# Fitting a Minibinder to a Carrier Domain of Gramicidin S Synthase 1

A protein surface that mixes exposed hydrocarbon with charged groups poses a double problem: a binder must cover the nonpolar side chains without stranding the polar ones away from water. The carrier domain of gramicidin S synthase 1, from Brevibacillus brevis, presented such a surface to a helical minibinder of 92 residues. All structures and outcomes described here were computed, and no affinity was measured.

Target sequence: APRNEIEETLVTIWQDVLGIEKIGIKDNFYALGGDSIKAIQVAARLHSYQLKLETKDLLKYPTIDQLVHYIKDSK

Starting binder: SREDEEAEVAFGRMLVRDLMRIWRRLGPRGPEVFRPDPRYINELMLGLFRRFEVLMEEYQRTNPPGEDPADIRENLRDVRVLRRALERWLAQ

Structure prediction before any mutation:
Amino acid sequence: APRNEIEETLVTIWQDVLGIEKIGIKDNFYALGGDSIKAIQVAARLHSYQLKLETKDLLKYPTIDQLVHYIKDSK
Amino acid sequence: SREDEEAEVAFGRMLVRDLMRIWRRLGPRGPEVFRPDPRYINELMLGLFRRFEVLMEEYQRTNPPGEDPADIRENLRDVRVLRRALERWLAQ
Repeated sequence: APRNEIEETLVTIWQDVLGIEKIGIKDNFYALGGDSIKAIQVAARLHSYQLKLETKDLLKYPTIDQLVHYIKDSK
Repeated sequence: SREDEEAEVAFGRMLVRDLMRIWRRLGPRGPEVFRPDPRYINELMLGLFRRFEVLMEEYQRTNPPGEDPADIRENLRDVRVLRRALERWLAQ
């Protein structure tokens, strides 16, 4: 399947913030060891890629595939 | 919306808990540890704490006097400590 630039960015950010090499797009951020501090770091890094995500959105959409869908829909 | 407020409250409770735990260990240097941009991250946290404080104060106003849930009082005390510390740090 074609690669999604937003998906690739989220995978990279989650790998770095969580310290995990294998990240599946259906893995739950908090089940992988995420917390509110790490969620803020994710949001801050996405901001540097000019992608807007509020930290509360990571509670509502805790997987990469949900976040990608949400980000694309909320232009 | 109601869903957005619920998410804001849930996240705020997590953030207060998590940051209080970290800052007890780190003391006044707590705001300095976040990378790559501690000012930006602390500004994000300040905004979240201000919003959380407003929501908790609204909850407090809708309860009979002296009958607040203990967790609301604890959350308000803690978020105010964190907010004031962040305001001082960012003012530097």

Binder helices 1 and 3 faced a patch around target Ile37 and Ile40, bordered by Asp35, Ser36, Lys56 and Lys60. Each variant was made from the current lead, the best design so far, and compared with it. Mutations always refer to the binder.

## 1. Y40E, I41Q and L48M

In binder helix 3, Tyr40 lay against target Ala44 and His47, Ile41 grazed target Ile40, Gln41 and Ala44, and Leu48 touched target Ile40. The three mutations together were predicted to leave binding about the same. Glu40 made only glancing contact, while the new glutamine met target Ile40 and Gln41, and Met48 reached target Thr55. Gains and losses may have balanced.

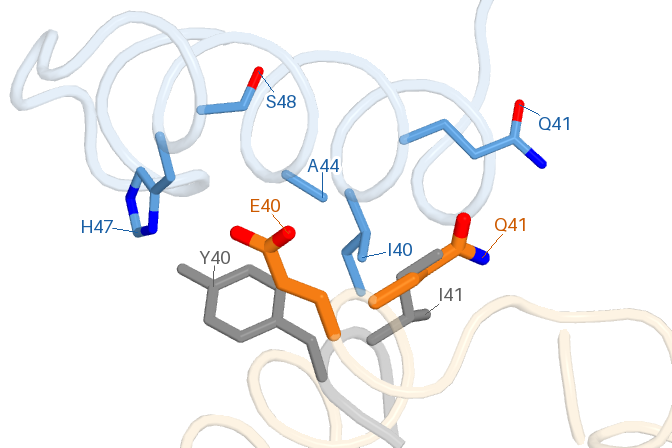
I41Q and Y40E near target Ile40, Gln41, Ala44 and His47, with old side chains in gray, new ones in orange and target residues in blue. These views use one predicted model apiece and draw its polar contacts as dashes; the discussion ignores those that don't recur across predictions.

## 2. L15I and L44M

Binder Leu15, in helix 1, contacted target Ser36 and Ile40, and binder Leu44, in helix 3, touched target Ala44. Given these mutations, the binder was expected to bind worse. No reliable pose emerged. Isoleucine branches nearer the backbone than leucine and may have fitted poorly, but the two effects could not be separated.

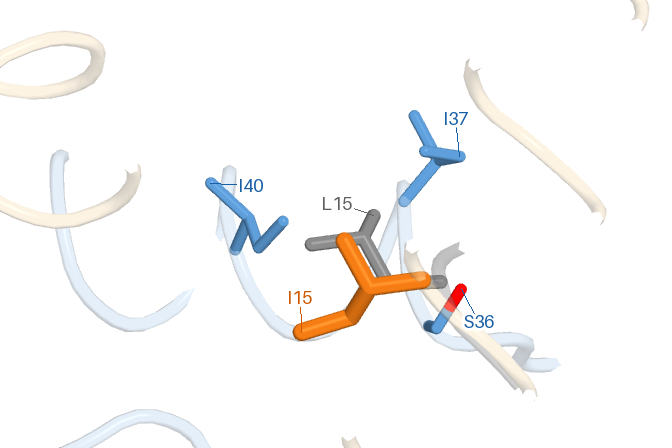
L15I beside target Ser36, Ile37 and Ile40.

## 3. V81L

Binder Val81, in helix 4, had no lasting contact with the target. V81L amounted to a neutral mutation for predicted binding. Leucine also stayed out of the interface, which probably explained the indifference.

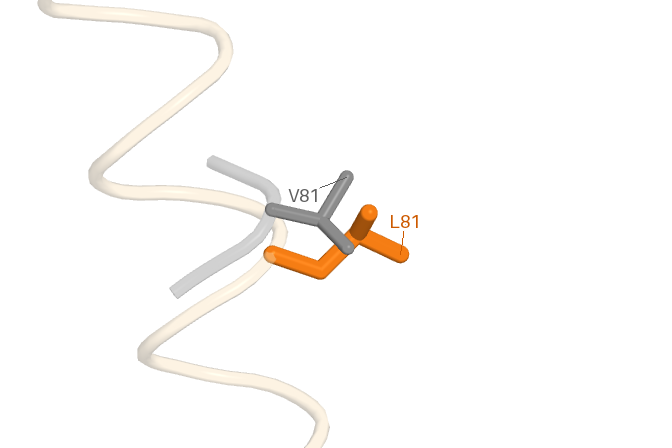
V81L, with no target residue near enough to be drawn.

## 4. I22R and I41V

Binder Ile22, in helix 1, rested on target Ile37, and binder Ile41 lightly touched target Ile40, Gln41 and Ala44. With both replaced, predicted binding was far better, and this variant became the current lead. Arg22 kept the Ile37 contact and formed a salt bridge with target Asp35, while Val41 met target Gln41. Arginine, a charge on a long aliphatic stalk, plausibly suited this boundary between nonpolar and acidic surface, although neither mutation was tested alone.

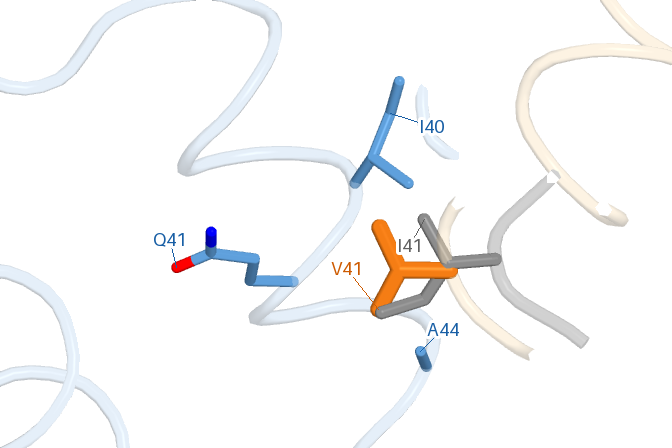
I41V beside target Ile40, Gln41 and Ala44.

## 5. A7E and L48T

Binder Ala7, in helix 1, sat against target Lys56 and Lys60, and binder Leu48 against target Ile40. The modelled verdict on this pair was little change in binding. Glu7 formed salt bridges with both lysines, but the shorter Thr48 only brushed target Ile40 and Thr55. Lost packing may have offset the ion pairs, or exposure to water may have limited their worth.

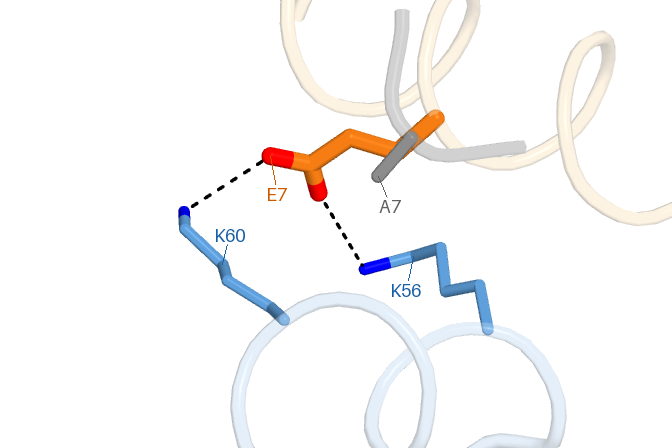
A7E beside target Lys56 and Lys60.

## 6. F11W

Binder Phe11, in helix 1, nestled among target Ser36, Ala39, Ile40 and Thr55. Given tryptophan there, the binder was predicted to bind far worse. The complex could no longer be modelled with confidence, suggesting that the larger indole ring did not fit this hollow.

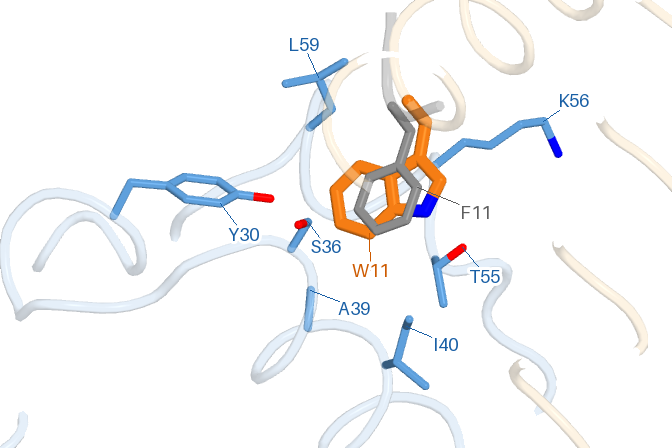
F11W among target Ser36, Ala39, Ile40, Thr55 and Leu59.

## 7. L44Q

Binder Leu44 touched target Ala44. L44Q represented an upgrade in predicted binding and joined the current lead. Gln44 lay against target Ile40 instead, and a hydrogen bond from binder Asp37 to target Gln41 disappeared. An amide may have suited a partly exposed position, but the contacts did not clearly explain the gain.

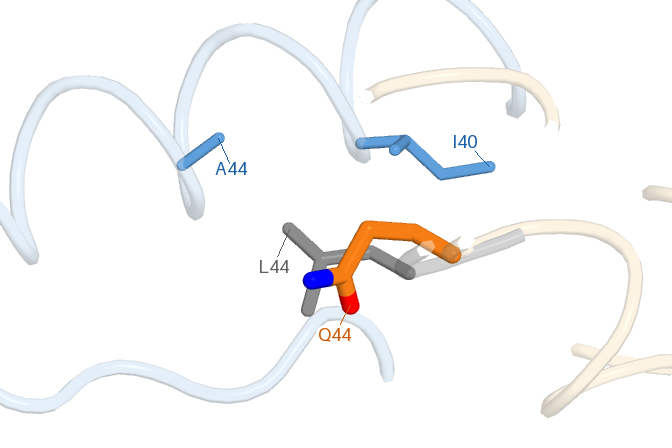
L44Q beside target Ile40 and Ala44.

## 8. Y59R

Binder Tyr59, in helix 3, made no persistent target contact. With Y59R, binding was likely to be comparable. Arginine found no partner on the target either, so its charge presumably added little.

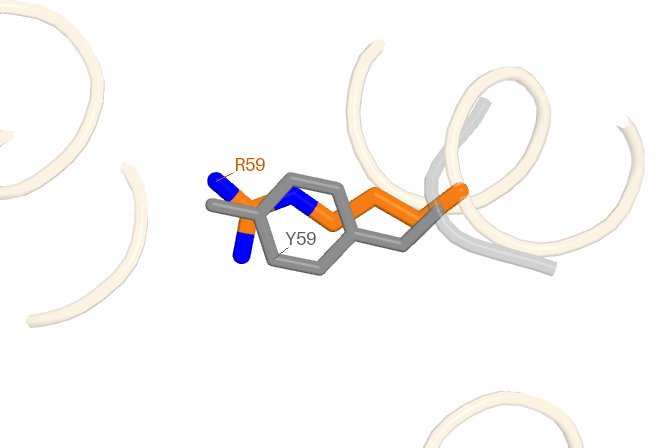
Y59R, with no target residue within drawing range.

## 9. Y40E and V41I

Binder Tyr40 touched target Ala44, and binder Val41 touched target Ile40. These mutations were predicted to make no real difference to binding. Glu40 left the interface, while the restored isoleucine reached both Ile40 and Gln41 of the target. As in variant 1, the tyrosine appeared dispensable, though compensation was possible.

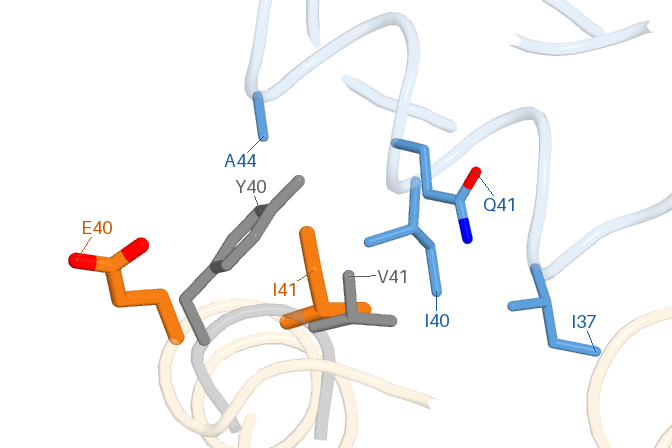
V41I and Y40E near target Ile37, Ile40, Gln41 and Ala44.

## 10. D37Y

Binder Asp37, in the loop before helix 3, skimmed target Ile37 and Gln41. Given D37Y, the binder was expected to bind much as before. Tyr37 settled against target Ile37, and the salt bridge from binder Arg22 to target Asp35, which had lapsed in the current lead, returned. However, binder Arg22, Val41 and Met45 lost nonpolar contacts, perhaps cancelling the benefit.

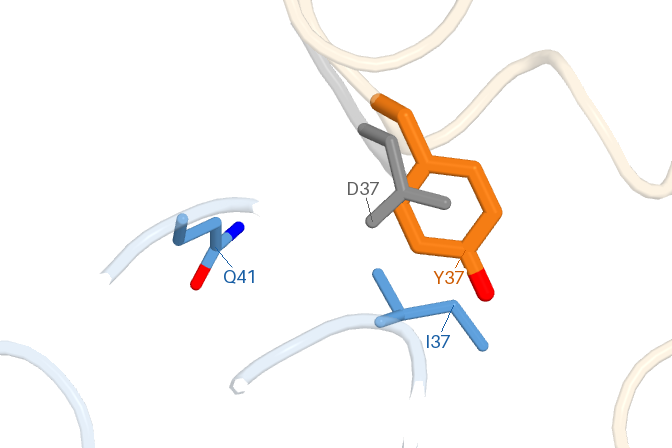
D37Y beside target Ile37 and Gln41.

## 11. D4E, F11L and R22Y

In binder helix 1, Asp4 touched target Lys56, Phe11 lay among target Ser36, Ala39 and Thr55, and Arg22 covered target Ile37. This set was a large downgrade in predicted binding. Glu4 retained only faint contact, Leu11 shifted toward target Thr55, Lys56 and Leu59, and Tyr22 disengaged. Both a poorly filled hollow and the loss of arginine could have contributed.

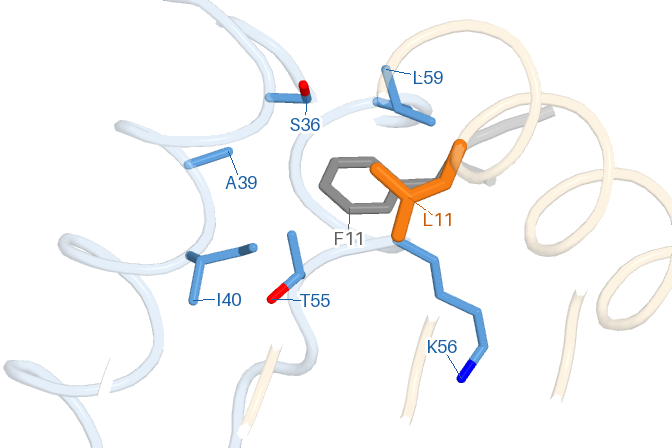
F11L among target Ser36, Ala39, Thr55, Lys56 and Leu59.

## 12. E3Q, A7I and L19P

In binder helix 1, Glu3 formed a salt bridge with target Lys60, Ala7 contacted target Lys56 and Lys60, and Leu19 touched target Ile37. With all three mutated, binding was likely to be far poorer. No dependable pose was found. Proline lacks the amide hydrogen needed within a helix and was the chief suspect, though lost charge or added bulk near the lysines may also have mattered.

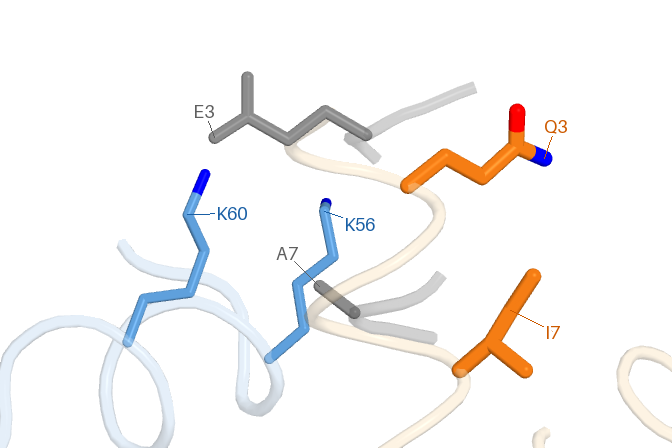
A7I and E3Q near target Lys56 and Lys60, with the variant laid onto the earlier design's pose.

## 13. D18F and L19I

Binder Asp18, in helix 1, hydrogen-bonded to both the side chain and backbone of target Ser36, while binder Leu19 contacted target Ile37. The pair of mutations made predicted binding far worse. The binder's placement became uncertain. Phenylalanine could not replace those hydrogen bonds, a likely cause, although L19I may have shared responsibility.

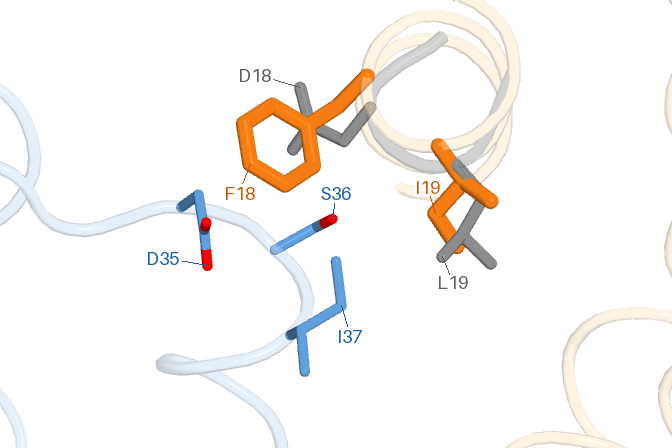
D18F and L19I near target Asp35, Ser36 and Ile37, with the variant superimposed on the earlier design's pose.

## 14. A10V and V41A

Binder Ala10, in helix 1, grazed target Leu59, and binder Val41 contacted target Ile40. Given these mutations, the binder was expected to bind far worse. Val10 pressed against Leu59, Ala41 scarcely reached Ile40, and several helix 1 contacts rearranged. Crowding at one position or a gap at the other could have been responsible.

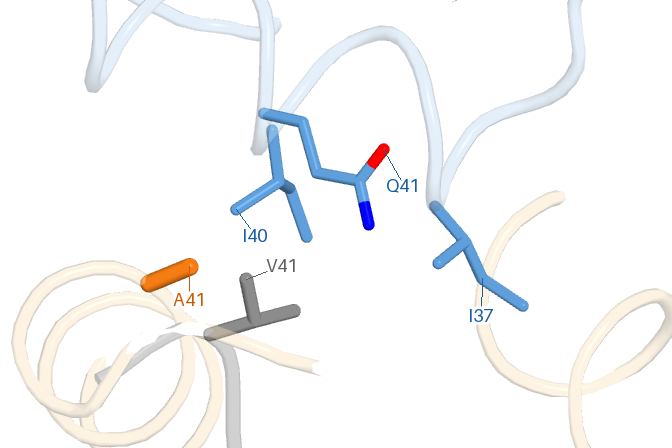
V41A beside target Ile37, Ile40 and Gln41.

## 15. M45I

Binder Met45, in helix 3, rested on target Ile40. M45I counted as neutral for predicted binding. Ile45 touched both Ile37 and Ile40 of the target, but binder Arg22 and Val41 lost their respective contacts with them. Coverage seemed to be redistributed rather than enlarged.

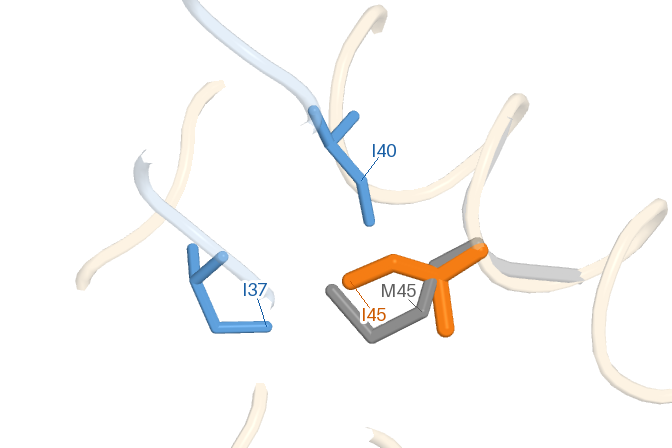
M45I beside target Ile37 and Ile40.

## 16. M14V, D18I and V41T

Binder Met14, in helix 1, contacted target Tyr30, Ser36 and Leu59. Binder Asp18 hydrogen-bonded to target Ser36, and binder Val41 touched target Ile40. With these three replaced, binding was likely to be far poorer. The binder adopted a different pose, with Val14 on target Ile40 and Ala44, Ile18 on target Ile40, and Thr41 out of contact. As in variant 13, losing Asp18 may have removed an anchor, but its effect was not isolated.

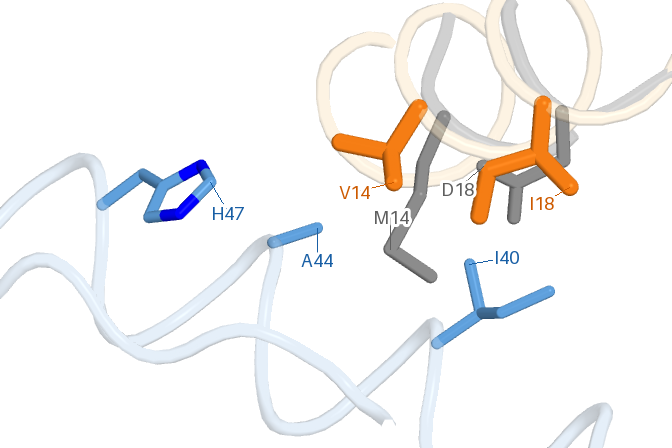
M14V and D18I near target Ile40, Ala44 and His47, with the old binder laid onto the new pose.

## 17. D37Y, V41I and F49L

Binder Asp37 skimmed target Ile37 and Gln41, binder Val41 touched target Ile40, and binder Phe49, in helix 3, had no stable target contact. Together the mutations improved predicted binding, and all were kept. Tyr37 and binder Met45 met target Ile37, the restored isoleucine touched target Ile40 and Gln41, and binder Arg22 again paired with target Asp35. Leu49 remained outside the interface. D37Y had been neutral alone, as had V41I alongside Y40E, so the gain may have come from their combination or indirectly from F49L.

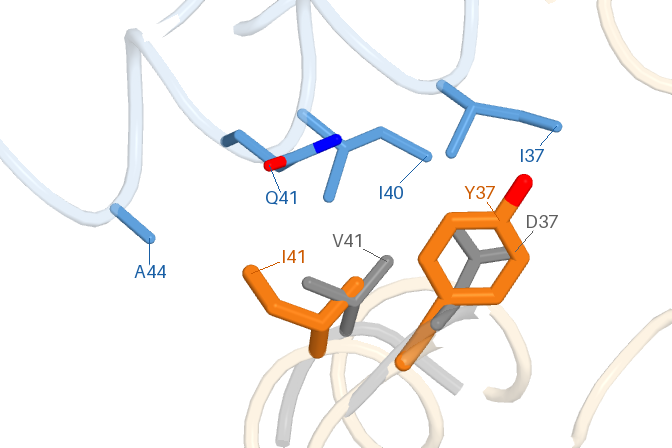
V41I and D37Y near target Ile37, Ile40, Gln41 and Ala44.

## The final design

Variant 17 was the best overall, with a confidently modelled interface and far better predicted binding than the starting design. It carried I22R, D37Y, L44Q and F49L, position 41 having returned to isoleucine.

Final binder: SREDEEAEVAFGRMLVRDLMRRWRRLGPRGPEVFRPYPRYINEQMLGLLRRFEVLMEEYQRTNPPGEDPADIRENLRDVRVLRRALERWLAQ

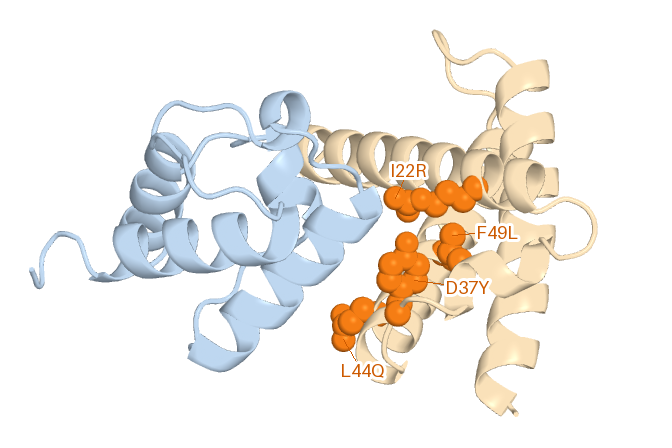
The whole final complex, with the target in pale blue, the binder in pale orange and side chains that differ from the start as orange spheres.

## What this target asks of a binder

The predictions favored nonpolar cover for target Ile37 and Ile40, supplied by binder Leu15, Leu19, Tyr37, Ile41, Met45 and Leu48. Binder position 11 was best served by phenylalanine, fitted among target Ser36, Ala39, Ile40 and Thr55, with Met14 nearby reaching target Tyr30 and Leu59.

Around this core, the favored designs had matched polar groups: binder Asp18 hydrogen-bonding to target Ser36, Arg22 spanning target Ile37 and Asp35, and Asp4 pairing with target Lys60. Glutamine was preferred to leucine at binder position 44. Further salt bridges to the target lysines and single mutations away from the interface brought no evident gain.

The predictions argued most directly against tryptophan at binder position 11. More tentatively, since these mutations came in groups, they argued against leucine there, a hydrophobic replacement for Asp18, tyrosine at 22, proline within helix 1, alanine or threonine at 41, and β-branched residues at 10, 14, 15 and 19.